# Binder swaps against a bacterial DUF7660 protein

The target is a bacterial DUF7660 domain-containing protein.

Target sequence: MEHKQHKLKTEMATKLRDALEQVSDERSFVEFLAHLATDWFTEAEIEATMPSSPYSSGVLGWENGSIGAFLEASCAWANASTKGLKYYTPSENPWRRAADILMAGKIYE

Starting binder: MKELSVQSPFLTDEETYEILDEMYERIKNGEDPKEVVRELGEKYKHVIGLRMLYQILEEIGDEKYKEVLEATKEVIKEQ

Backbone model:
Amino acid sequence: MEHKQHKLKTEMATKLRDALEQVSDERSFVEFLAHLATDWFTEAEIEATMPSSPYSSGVLGWENGSIGAFLEASCAWANASTKGLKYYTPSENPWRRAADILMAGKIYE
Amino acid sequence: MKELSVQSPFLTDEETYEILDEMYERIKNGEDPKEVVRELGEKYKHVIGLRMLYQILEEIGDEKYKEVLEATKEVIKEQ
């Protein structure tokens, strides 16, 4: 059970990261958005039957479980990261920058 | 170094371990574990949250980070 869940987590994380890295235009941004949505629903399905510890993120790493929380986190992270962070350099490509902001909406609390 | 199944989209596995090791070294050098986690959690909050850090620490399961894991749990409980 544990090694099967580890493989699923790794595969989902790889798909989402690869989709983010491919973002360069509207088409690839929309493809990323679809992967992000799938990531959300996949976690919700798993958590419905195998809830994570209350001290943990969701099984796929989601911190924000409502539309409002996701949007607020995305906005706050965008404002904090405009000039970069230690581990983040804003893309000059606005599609990629927008995708980064949405990805942060998943993990920023 | 164990390959992580949960990770921040903004960090490599190596960078994640660097953060864990920063916490470990400060605790090892005598700093209060909860204060280390609070301070470094704030420093890195834009790339990794404490709940994700806790999840990663559980996955690693290495005794080296036991004090980091317990302190992270305690700081989360305060929130």

All structures and binding changes here are computed predictions, not confirmed by measurement.

## The binder's N-terminal loop and third helix

What happens when L11N and Y54H are made together? The mutant ranks far worse than the starting design. Binder Leu11 originally rests against target Tyr87, and binder Tyr54 against target Tyr55. Making both more polar may weaken two aromatic contacts at once, but the model cannot place this mutant reliably, so the cause is uncertain.

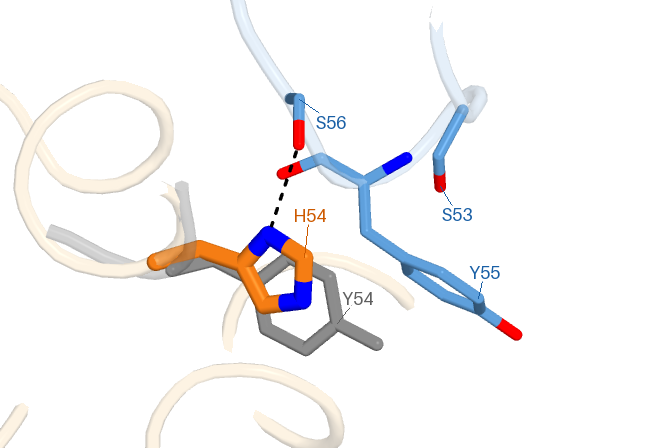
Y54H near target Ser53, Tyr55 and Ser56, with the old side chain gray, the new one orange and target residues blue. Dashes in these pictures mark polar contacts in a single prediction; the discussion ignores those that don't recur across predictions.

How does F10Y fare alongside M52E? The pair gives a much poorer predicted binder. Binder Tyr10 keeps phenylalanine's contacts with target Trp77, Tyr88, Met103, Ala104 and Ile107, adding hydrogen bonds to the target backbone. Binder Met52 lies against target Gly61 and Ile107, whereas Glu52 only grazes the surface. A charge may suit that nonpolar spot badly, though either swap could be responsible.

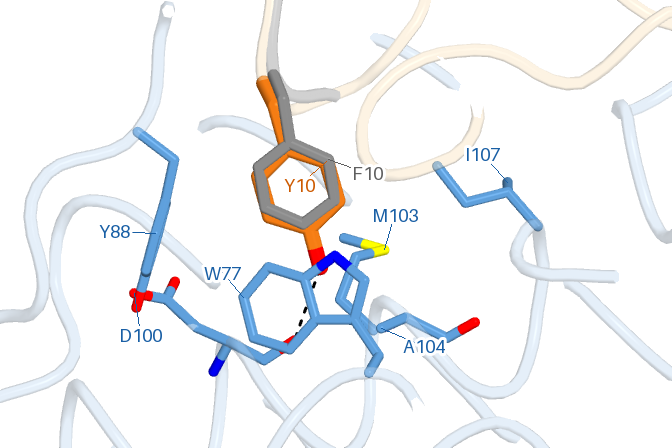
F10Y among target Trp77, Tyr88, Met103, Ala104 and Ile107.

What do E3R and E15D do? They leave the ranking about the same. Binder Glu3 hardly reaches target His6, and Arg3 sits near another positive charge, target Arg17, with no evident net cost. In the binder's first helix, the shorter Asp15 still meets target Tyr87. Neither swap is kept.

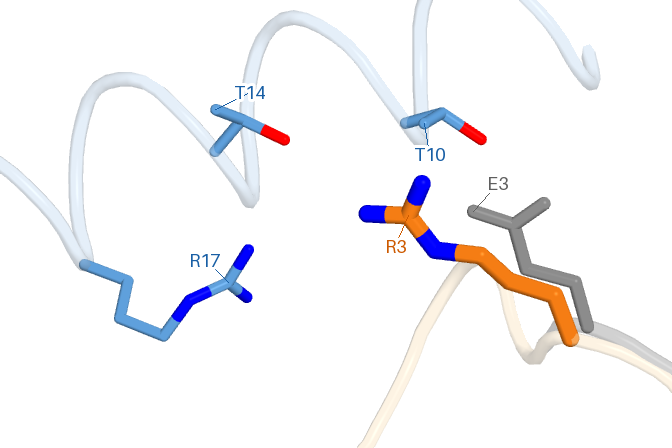
E3R near target Thr10, Thr14 and Arg17.

Where does S5D with R51L rank? Far worse than the start. Binder Arg51 lies along target Tyr55, Ser56, Ser57 and Glu63, hydrogen-bonds to the Pro54 backbone and pairs backbone to backbone with Ser57. Leucine keeps only a contact with Ser57 and neither bond, a plausible cause. However, binder residue 5 also shifts from target His6 and Lys9 to Thr10.

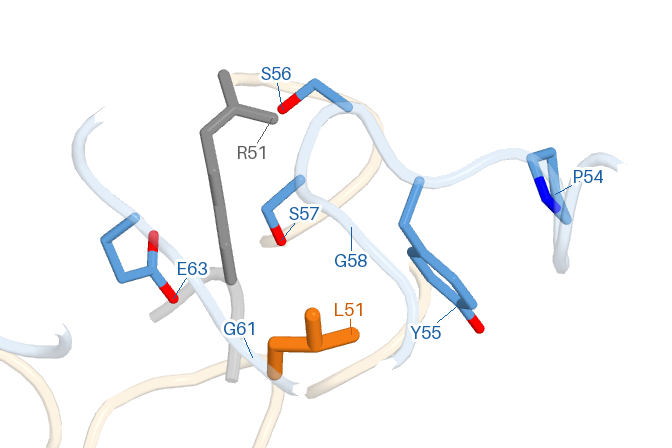
R51L beside target Pro54, Tyr55, Ser56, Ser57 and Glu63.

And R51Y, combined with E3S? By the model, this mutant is much less likely to bind. Binder Ser3 makes no lasting contact, but Glu3 had little to lose. Binder Tyr51 touches the same four target residues that arginine lies along, yet lacks both hydrogen bonds. Together with the leucine mutant, this suggests that the target loop needs hydrogen bonding as well as coverage.

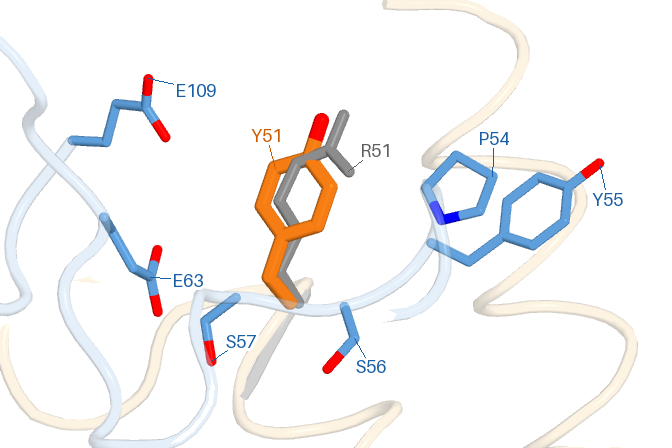
R51Y beside target Pro54, Tyr55, Ser56, Ser57 and Glu63.

## Around target Tyr55 and Trp77

What follows from trimming two side chains with Q7G and K77A? The mutant ranks better and becomes the running best, carrying both swaps forward. In the binder's loop, Gly7 gives up a faint contact with target Arg17. In its fourth helix, Ala77 scarcely reaches target Tyr55, which lysine leaned on. Binder Tyr54 gains a contact with target Ser56. Glycine might let the loop settle differently, but the contacts offer no clear explanation.

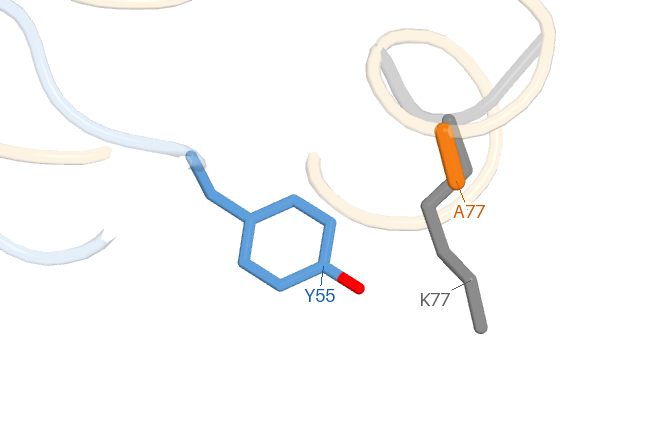
K77A beside target Tyr55.

How do F10L and M52K affect this new running best? They make it a poorer predicted binder. Binder Leu10 touches target Met103 but loses Tyr88, which the phenylalanine ring reaches. Binder Lys52 forms a backbone hydrogen bond to target Ser57 while giving up methionine's contacts with Gly61 and Ile107. Lost nonpolar packing at either position could account for the drop.

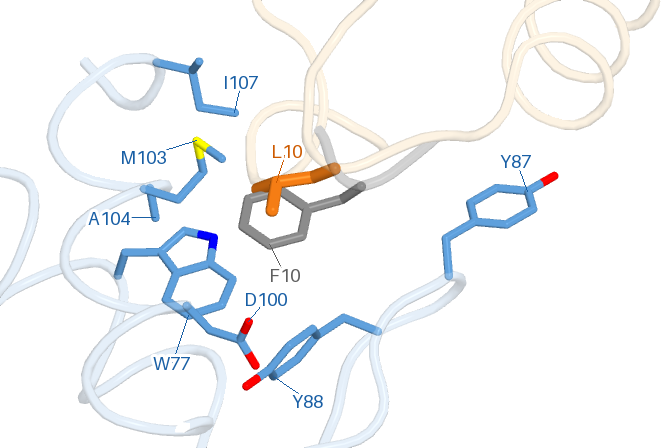
F10L among target Trp77, Tyr88, Met103, Ala104 and Ile107.

What is the effect of K73V, in the binder's fourth helix? Predicted binding is essentially unchanged, and lysine stays. Both side chains rest against target Tyr55, which suggests that this contact needs some hydrocarbon surface but not a positive charge.

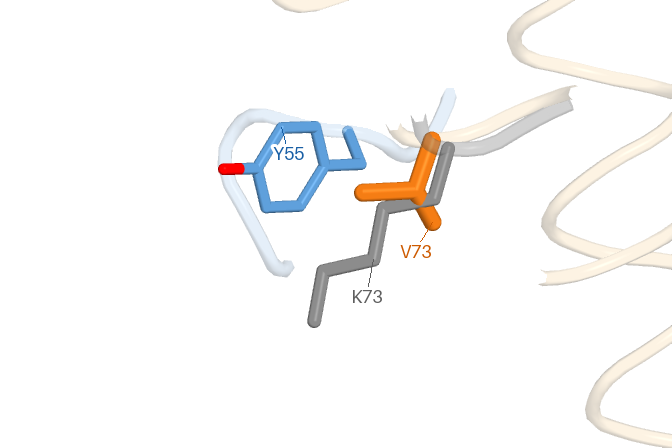
K73V beside target Tyr55.

What does F10Y do on its own? It ranks worse than the running best. Binder Tyr10 still touches target Trp77, Tyr88 and Ile107 and gains hydrogen bonds to the backbones of Asp100 and Ala104, but loses its packing against Ala104. Those bonds may not repay the cost of stripping water from a hydroxyl and fitting it into a largely hydrophobic site.

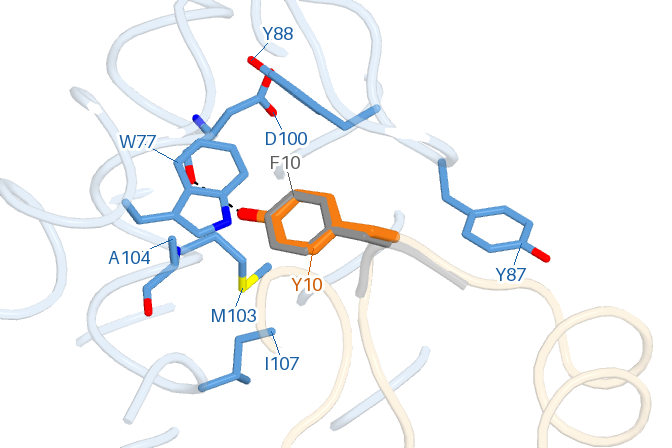
F10Y among target Trp77, Tyr88, Asp100, Ala104 and Ile107.

How does a mutant with H46F and K73W compare? It ranks far worse. In the loop after the binder's second helix, Phe46 keeps histidine's contacts with target Trp77, Ala80, Leu85 and Tyr108, but its ring cannot hydrogen-bond to Tyr108. Binder Trp73 spreads from target Tyr55 onto Pro54, and binder Arg51 loses its bond to that proline's backbone. Either missing bond could matter, and the two swaps cannot be separated here.

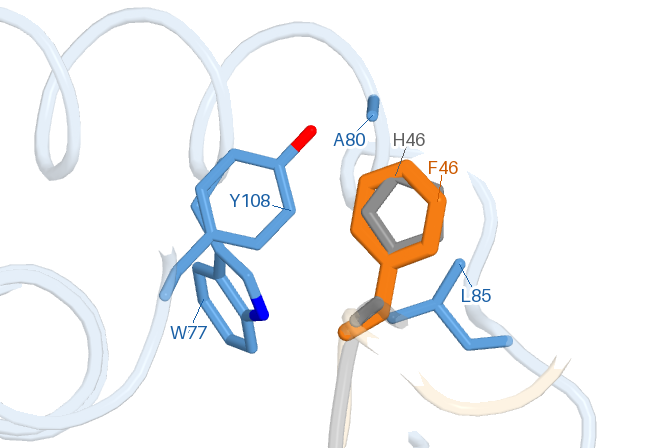
H46F against target Trp77, Ala80, Leu85 and Tyr108.

## The target loop bearing Tyr87

What comes of I19W, in the binder's first helix? The model rates it less likely to bind. Binder Ile19 just brushes target Tyr87, and the larger tryptophan finds no stable contact at all. Binder Phe10 also loses touch with target Ile107, so the added bulk may disturb the nearby interface.

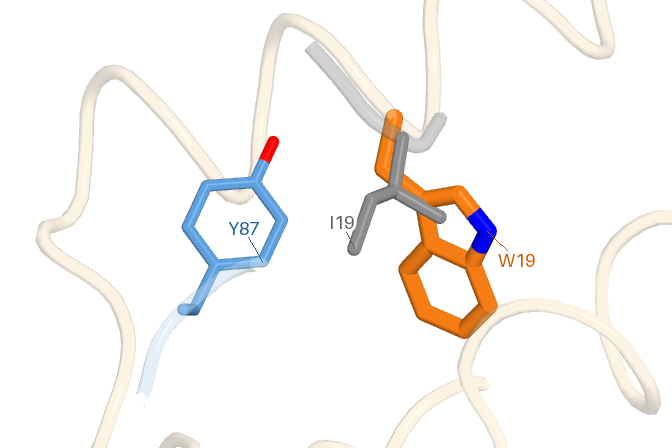
I19W near target Tyr87.

What comes of V47F, next to binder His46? This is a better predicted binder, and the swap joins Q7G and K77A in the running best. Valine meets only target Tyr87, while phenylalanine extends across Leu85, Lys86 and Tyr87. The broad ring probably helps by covering more of this loop's nonpolar surface.

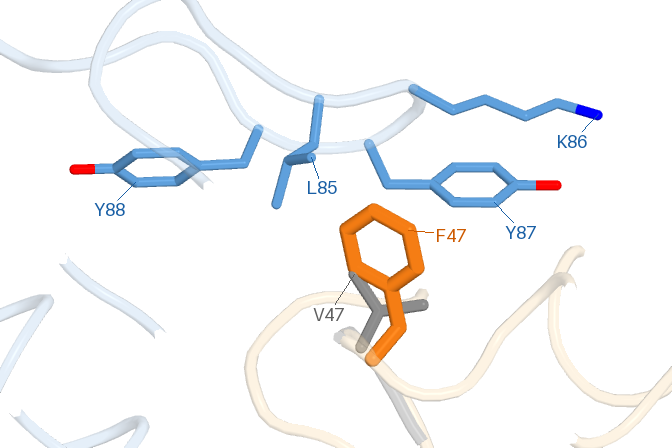
V47F against target Leu85, Lys86, Tyr87 and Tyr88.

## The target's helices and flanking loops

How does P9L fare in the binder's N-terminal loop? It ranks worse than the running best. Binder Pro9 sits on target Met103 and Ile107, whereas leucine keeps Met103 and trades Ile107 for Leu16. Proline's rigid ring may also help position its neighbor Phe10, which a flexible side chain would do less well.

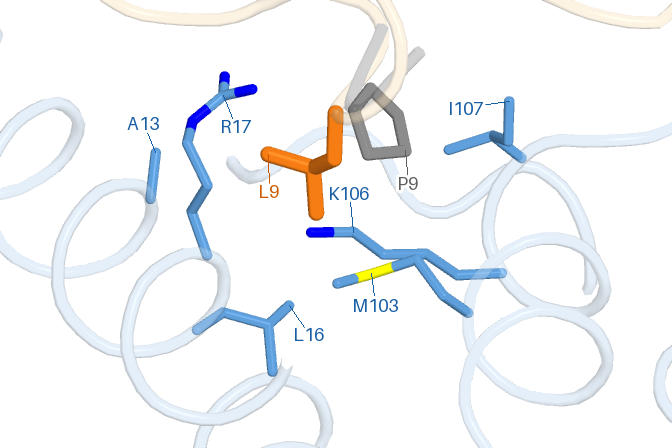
P9L near target Leu16, Met103 and Ile107.

What about S5A, in the same loop? The mutant ranks about level, so serine stays. Binder Ala5 still touches target His6 and Lys9 but lacks serine's hydrogen bond to Lys9. That bond appears to contribute little, perhaps because water can satisfy the same groups.

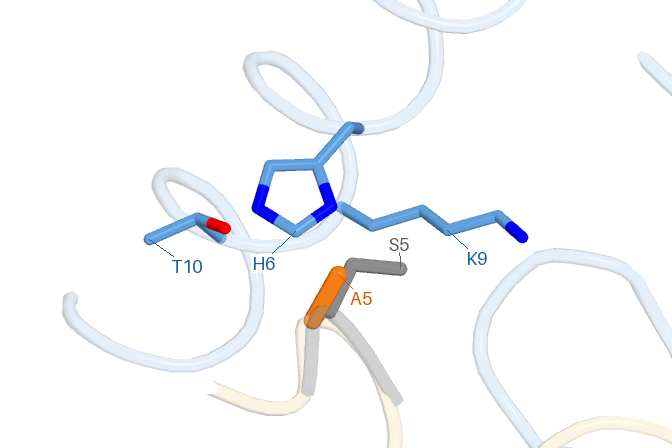
S5A near target His6, Lys9 and Thr10.

What happens when A77K restores the original lysine? The ranking hardly moves, and alanine is retained. Binder Lys77 regains its contact with target Tyr55 to no clear benefit. This hints that Q7G mattered more in the earlier pair, although it is never tested alone and the binder now also carries Phe47.

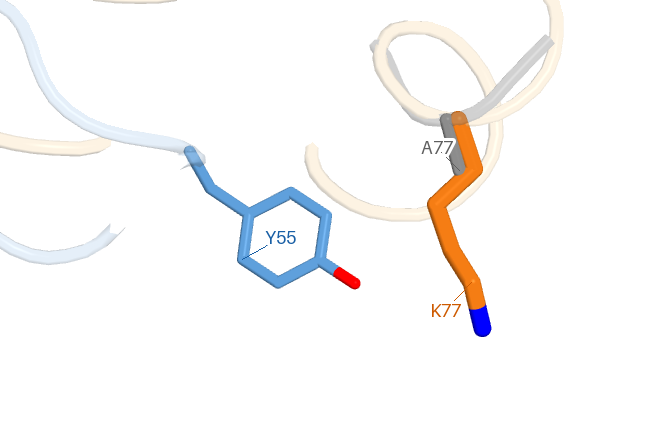
A77K beside target Tyr55.

How do E15W and F47M perform together? They yield a poorer predicted binder. Binder Trp15 touches target Tyr87, as glutamate does, with no new partner for its extra size. Binder Met47 keeps target Leu85 and Tyr87 but loses Lys86. That fits a preference for a broad ring at position 47, though the tryptophan may share the blame.

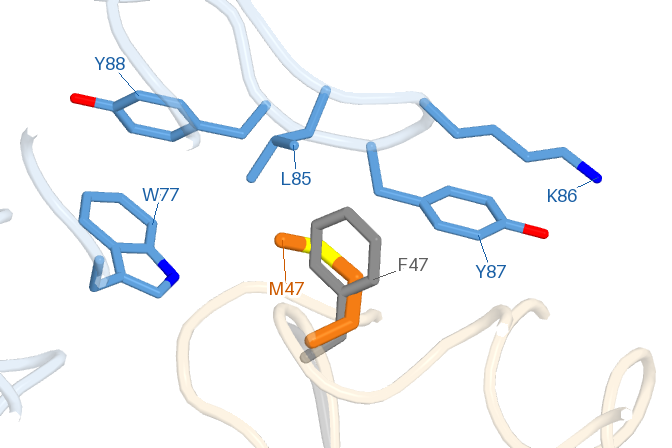
F47M against target Leu85, Lys86 and Tyr87.

## The whole interface

The best design overall carries Q7G, V47F and K77A, and it ranks far better than the start.

Final binder: MKELSVGSPFLTDEETYEILDEMYERIKNGEDPKEVVRELGEKYKHFIGLRMLYQILEEIGDEKYKEVLEATKEVIAEQ

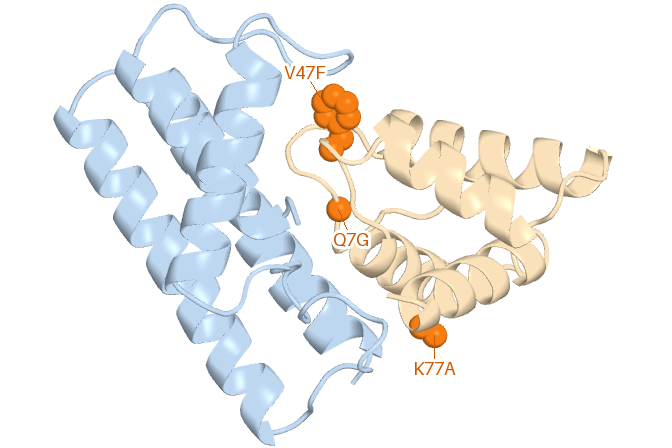
The final complex, with the target pale blue, the binder pale orange and side chains that differ from the start as orange spheres.

At the target's hydrophobic patch of Trp77, Tyr88, Met103, Ala104 and Ile107, the predictions favor proline at binder position 9 and phenylalanine at 10. They favor another phenylalanine at 47, spanning target Leu85 to Tyr87. Single swaps support all three choices.

Paired swaps give less direct support for binder His46, whose ring both packs and hydrogen-bonds to target Tyr108, and for binder Arg51, which bonds to the backbone of target Pro54 and Ser57. They likewise point to a nonpolar Met52 in the binder and, more tentatively, to Gly7, Leu11 and Tyr54.

Binder positions 3, 5, 15, 73 and 77 each tolerate at least one swap with little predicted effect. The changes to avoid, by the model, are a hydroxyl on the ring at 10, leucine at 9, tryptophan at 19 and probably a charge at 52 or the loss of hydrogen bonds at 46 and 51.